Researcher: The starting design is a helical minibinder: DALDRAIDELERYLRRRGDDVDQRDLYHYAYAAYIAHKNDPRHRDDPRLNELLDDMMDYIFKGDYDGFRRAFEEYKRRVRQ

Its target is a Cryptosporangium thiol-disulfide isomerase, or thioredoxin: MSTRFRLAAVAVSLALVAGCNGGDAEEPATAASTGAASFRGSGFAACPAPTGSPRADSPLADVPALPCMDGSGSTVTVGAPTGRPLVLNLWGSWCPPCGEELPAFVRLSRTAGDRLTVVGVNTSDDAKRAVAAAGDLDVTFANVFDRGERVRKALSVNALPATAFVAADGRVVHVYRGTPLTDTTLRALVRQHLGVQVE

Modelled complex:
């Protein structure tokens, strides 16, 4: 026998709309990361996920995680292994000879499938200029934003463009510093240093 | 020869622009000199020239064009001795 106390309905005049001014955080744009906001809608692919820590003997071992330019707000340790061969292209929108070779890397990234990954390292650049220059060249492969030049300095690269060829286990096999690469010379270096043939 | 031409073109660019140097244009001419140097058996292994060339490129990264001019003048003097 459950005895419930029934409180009689108190007719309460419900009239108070207190000022609700203190609780509206309607500044939504201030929470956006400058890096993430700069890359929103950029069209870059997601950066590859690492499979482990950087090798201690890698020149890239101490390069910090860098912003991925896909607009996700993620960061990537480019010295970490990804389980596939990696081609790192160091470039900047301020670098005309970088623009000469980037189309070859676009074509490599589109034809390589699962055999390797192309990642651009946007170096000492302005985010908006980098996105615009990449758009003009149809660069859609993954890129990291390296304003501080951490990758260039770790690889002892003194001029751009430059390309690092990285084995699946994260070992830097070769750094190319010569003239801008063509489709033919890029694919030859990929085969020579990574053991991958790409048409 | 290719290095002399690259040096001359870079020098002409700098004279034309005076204090109004553009980073992209400067990099275009400096990169041509950098590549020509690395392919020049007379100079590519000279440690002092290599240091000057590396300094020149770093000055462009930093936007220090006065530093660039000073390093380039010393580089030219040594190459043309």
């Amino acid at each position: 026998m459950s005895t419930r106390f029934r409180l009689a309905a108190v007719a309460v005049s419900l009239a108070l709309v207190a000022g609700c001014n203190g609780g509206d955080a309607e500044e939504p744009a201030t929470a956006a990361s400058t890096g993430a906001a700069s890359f929103r809608g950029s069209g870059f692919a997601a950066c590859p996920a690492p499979t482990g820590s950087p090798r201690a003997d890698s020149p890239l071992a101490d390069v910090p995680a860098l912003p991925c330019m896909d607009g996700s707000g993620s960061t990537v340790t480019v010295g970490a292994p990804t389980g596939r061969p990696l081609v790192l292209n160091l470039w900047g929108s301020w670098c005309p000879p970088c623009g000469e070779e980037l189309p070859a890397f676009v074509r490599l990234s589109r034809t390589a499938g699962d055999r390797l990954t192309v990642v651009g390292v946007n170096t000492s650049d302005d985010a908006k200029r980098a996105v615009a220059a990449a758009g003009d060249l149809d660069v859609t492969f993954a890129n990291v934003f390296d304003r501080g030049e951490r990758v260039r300095k770790a690889l002892s690269v003194n001029a751009l463009p430059a390309t690092a060829f990285v084995a699946a286990d994260g070992r830097v096999v070769h750094v190319y510093r010569g003239t801008p690469l063509t489709d033919t010379t890029l694919r030859a270096l990929v085969r020579q240093h990574l053991g991958v043939q790409v048409e | 020869d290719a290095l002399d031409r690259a040096i001359d073109e870079l020098e002409r660019y700098l004279r034309r622009r005076g204090d109004d140097v553009d980073q992209r244009d400067l990099y275009h001419y400096a990169y041509a000199a950098y590549i020509a140097h690395k392919n020049d058996p007379r100079h590519r292994d000279d440690p002092r020239l290599n240091e000057l060339l590396d300094d020149m490129m770093d000055y462009i990264f930093k936007g220090d064009y006065d530093g660039f001019r000073r390093a380039f003048e010393e580089y030219k003097r040594r190459v043309r001795q």

How do they fit together?

Modeller: Binder helix 2 lies across the target's Trp94, Cys95, Pro96 and Pro97 and reaches the loops around Leu160 and Gly178. Helix 3 meets the target's Trp94, Arg152 and Asn158. Every residue we discuss from 93 upward is the target's, and the others are the binder's. All structures and binding effects are computed estimates, untested by experiment.

Researcher: What does a round with R24I and I35Y do?

Modeller: Arg24 rests on Trp94 and Pro96 and hydrogen-bonds to Ser93's backbone, while Ile35 touches Thr179. Predicted affinity is far lower. Ile24 keeps the packing without the bond, Tyr35 bonds to Gly178's backbone, and Tyr31 leaves Pro180. Either swap could be responsible.

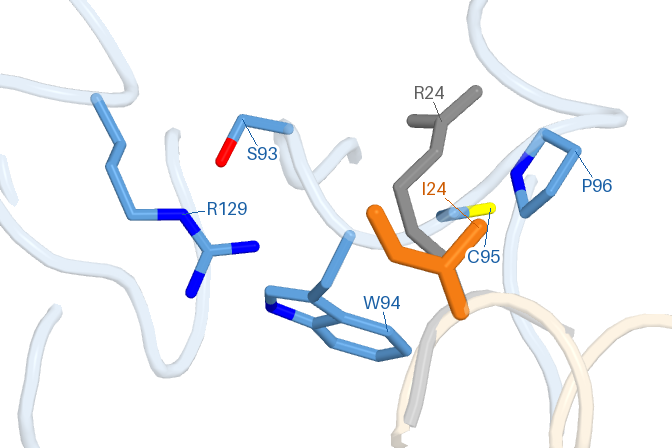
R24I near target Ser93, Trp94 and Pro96, with the old side chain gray, the new orange and target residues blue. Dashes in these pictures mark polar contacts in a single prediction; some don't hold up in repeat predictions, and the text doesn't count them.

Researcher: And Y27L with D54H?

Modeller: Tyr27 covers Trp94 through Pro97 and hydrogen-bonds to Leu160's backbone; Asp54 bonds to Asn158. This variant is much less likely to bind, by the model. It has no reliable placement, so its contacts are unknown.

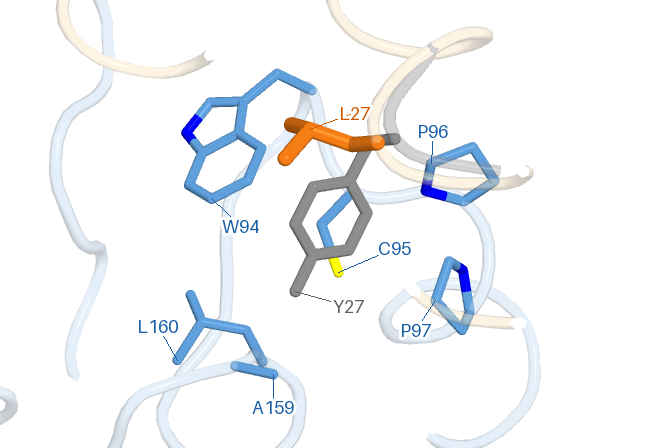
Y27L overlaid on the starting pose, near target Trp94 and Leu160.

Researcher: What about Y27R with D54P?

Modeller: Replacing the same ring and the same Asn158 partner is computed to be highly unfavorable. No clear binding mode emerges. Proline may distort helix 3, but its effect cannot be separated from the arginine's.

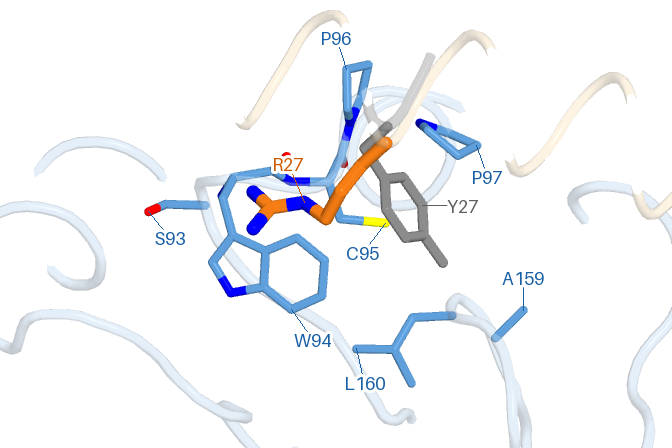
Y27R overlaid on the starting pose, near target Trp94 and Pro96.

Researcher: And Y27D alone?

Modeller: With only the ring over Trp94 through Pro97 replaced, the modelled interaction gets much weaker. The binder's position becomes uncertain. A short, charged side chain probably cannot cover this largely nonpolar patch, and is costly to bury.

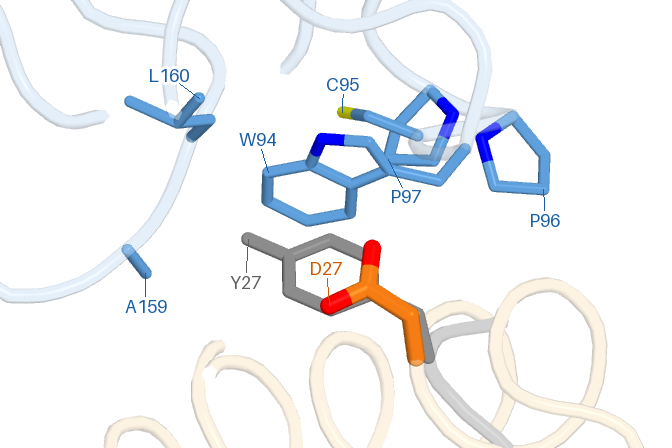
Y27D overlaid on the starting pose, near target Cys95 and Pro97.

Researcher: How does R24F with Y27I fare?

Modeller: Both original residues touch Trp94 and Pro96 and bond to the target's backbone. The pair gives far lower predicted affinity, with no dependable pose. Neither new side chain can hydrogen-bond, which may contribute.

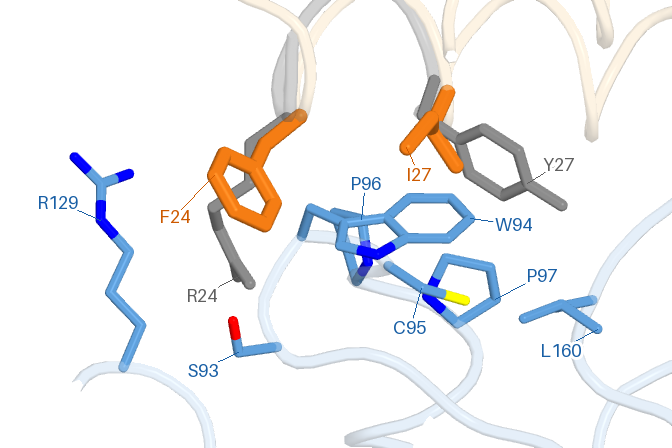
R24F and Y27I overlaid on the starting pose, near target Trp94 and Pro96.

Researcher: What about R24L?

Modeller: This replaces just the arginine spanning Ser93, Trp94 and Pro96. By the model, the design is far less likely to bind. It finds no convincing position, suggesting that hydrophobicity alone is insufficient here.

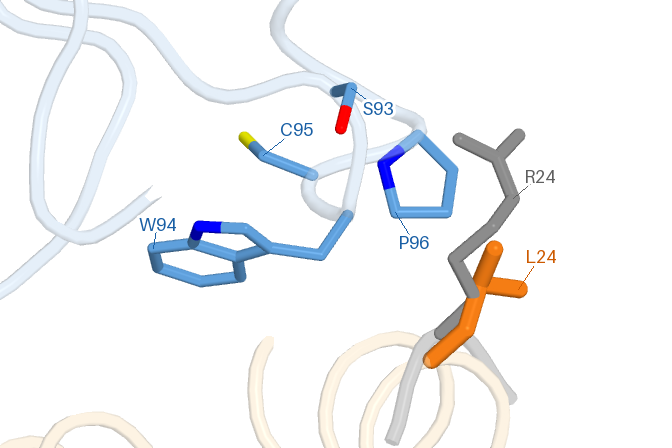
R24L near target Ser93, Trp94 and Pro96.

Researcher: And F61Q, on helix 3?

Modeller: Phe61 lies against Trp94, Arg152 and Asn158. The swap is computed to be unfavorable. Gln61 retains only Trp94, and Asp58 loses its salt bridge to Arg152. The ring may help hold that arginine in place.

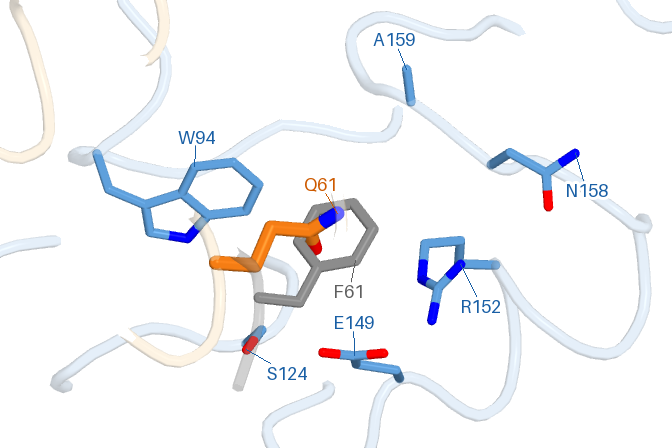
F61Q near target Trp94, Arg152 and Asn158.

Researcher: What happens with Y27D and Y31Q together?

Modeller: Tyr27 covers the Trp94 patch, while Tyr31 touches Pro97, Pro161 and Pro180 and bonds to Gly178's backbone. The modelled interaction gets far weaker, and the pose is unresolved. Y27D does that alone, so this says little about Tyr31.

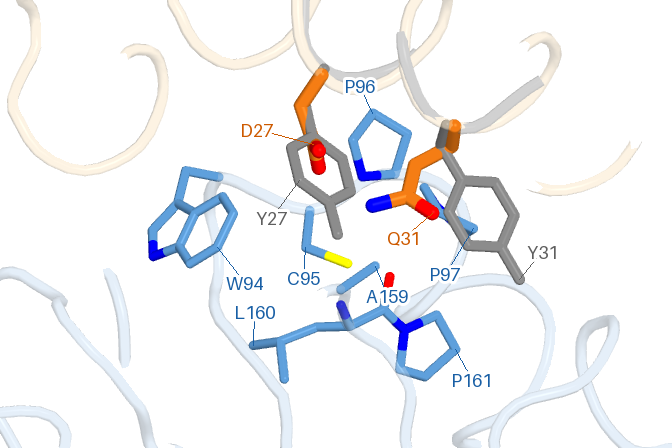
Y27D and Y31Q overlaid on the starting pose, near target Pro97 and Pro161.

Researcher: And R24Y?

Modeller: The baseline is still the start, with Arg24 on Ser93, Trp94 and Pro96. Predicted affinity is higher, so R24Y is carried forward. Tyr24 keeps Trp94 and Pro96 without the Ser93 bond, and His28 now reaches Pro96. A flat side chain with a polar end, as arginine also has, may suit this spot.

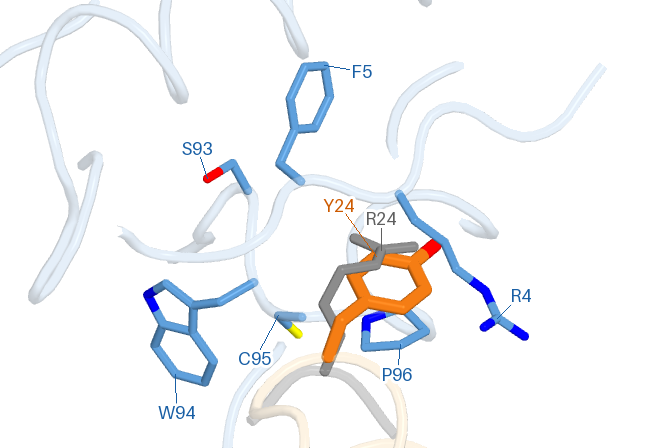
R24Y near target Ser93, Trp94 and Pro96.

Researcher: What does Y34E do to that baseline?

Modeller: Tyr34 leans on Ala159. The change is computed to be strongly unfavorable. Glu34 still touches Ala159 and adds a hydrogen bond to Asn158, but Asp54 loses its packing there. The bond probably cannot repay losing the ring and placing another negative charge near Asp54.

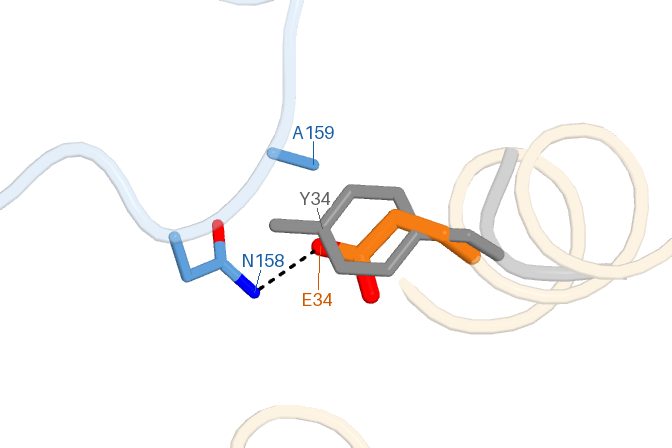
Y34E near target Asn158 and Ala159.

Researcher: And Y27L with F61T?

Modeller: Both rings touch Trp94, with Tyr27 extending to Pro97 and Phe61 to Arg152. The model makes this design much less likely to bind and cannot place it reliably. Removing both rings plausibly leaves Trp94 poorly covered.

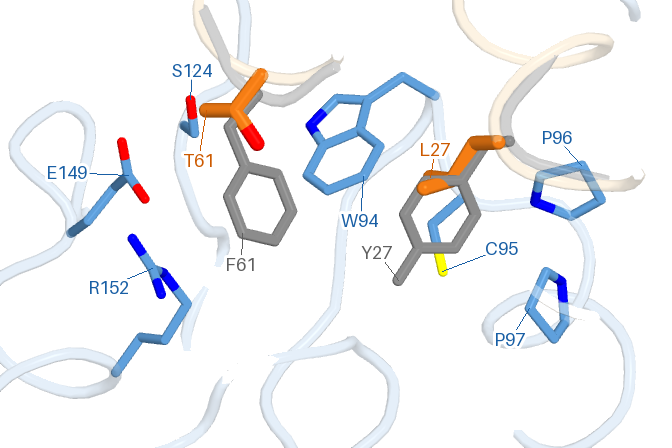
Y27L and F61T overlaid on the baseline pose, near target Trp94 and Arg152.

Researcher: How about a round with L53I and D54N?

Modeller: Leu53 has no consistent target contact, and Asp54 sits against Asn158. The modelled interaction gets stronger, and both swaps join the baseline. Ile53 likewise lacks a steady contact and Asn54 keeps Asn158, while Tyr34 gains Asn158 and Phe61 gains Glu149. Removing a charge or adjusting helix packing might help, but neither swap is isolated.

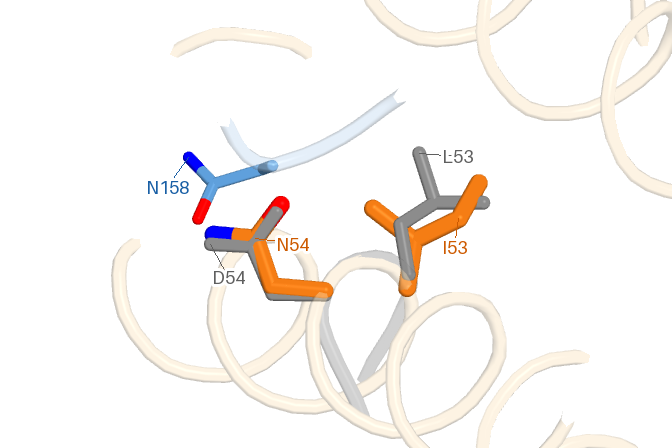
L53I and D54N with target Asn158.

Researcher: And Y24W?

Modeller: Tyr24 rests on Trp94 and Pro96. With tryptophan, predicted affinity is much lower, and no trustworthy pose remains. The double ring may be too bulky, or the hydroxyl may matter.

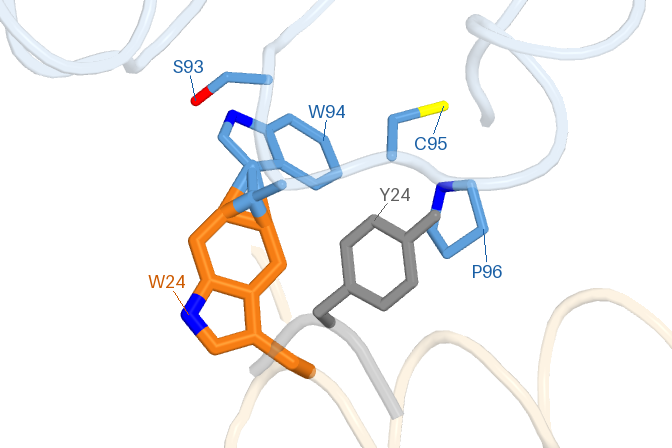
Y24W near target Trp94 and Pro96.

Researcher: What about F61Y?

Modeller: Phe61 now touches Trp94, Glu149, Arg152, Asn158 and Leu160, and its backbone bonds to Ser124. The modelled interaction gets weaker. Tyr61 keeps Trp94 and Arg152 and bonds to Asn158's backbone, but Tyr27 loses its packing against Leu160, and His28 leaves Pro96. Accommodating the hydroxyl may shift the binder.

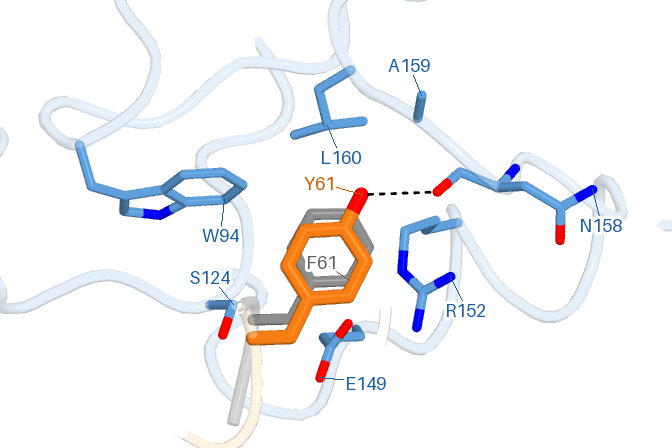
F61Y near target Trp94, Arg152 and Asn158.

Researcher: And Q23R?

Modeller: Gln23 touches Trp94. The variant is more likely to bind, by the model, and becomes the baseline. Arg23 keeps Trp94 and hydrogen-bonds to Ser124's side chain and backbone, probably thanks to its longer reach.

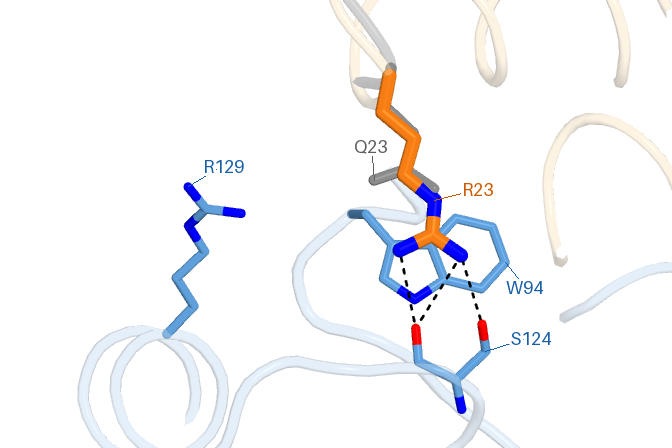
Q23R near target Trp94 and Ser124.

Researcher: What does K38A do?

Modeller: Lys38 hydrogen-bonds to Arg177's backbone. Predicted affinity is about unchanged, and the baseline keeps lysine. Ala38 makes no lasting contact, so that bond seems to contribute little.

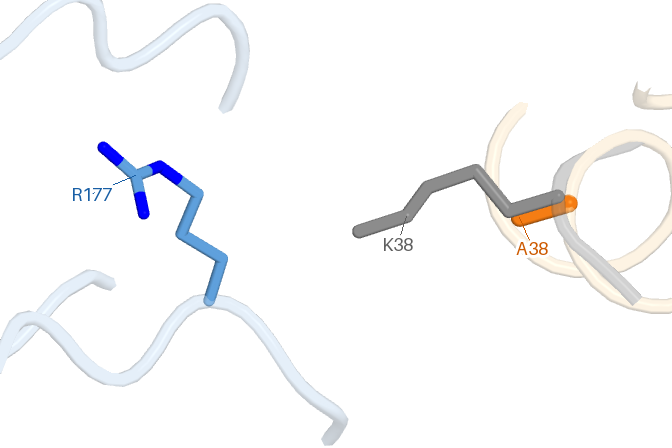
K38A near target Arg177.

Researcher: Which design ranks highest overall?

Modeller: The one carrying Q23R, R24Y, L53I and D54N, with a confidently modelled interface and far higher predicted affinity than the start: DALDRAIDELERYLRRRGDDVDRYDLYHYAYAAYIAHKNDPRHRDDPRLNELINDMMDYIFKGDYDGFRRAFEEYKRRVRQ

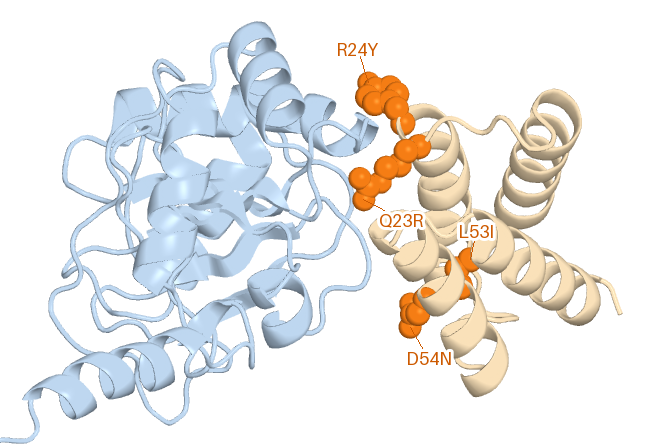
The final complex, target pale blue and binder pale orange, with side chains that differ from the start as orange spheres.

Researcher: So what does this target want from a binder?

Modeller: The predictions favor aromatic cover over the target's Trp94 through Pro97 and the neighbouring loop. Tyr27 is central, combining ring packing with a backbone hydrogen bond. They also favor tyrosine at binder positions 24 and 34, phenylalanine at 61, and a long hydrogen-bond donor, arginine, at 23. Ile53 and neutral Asn54 are favored as a pair. Tyr31 against the target's prolines and Asp58's salt bridge to Arg152 persist, though neither is varied alone.

The predictions argue against leucine or tryptophan at 24, acidic side chains at 27 or 34, and glutamine or tyrosine at 61. An added hydrogen bond appears to help when existing packing survives, as at 23, but not when packing is lost, as with the swaps at 34 and 61.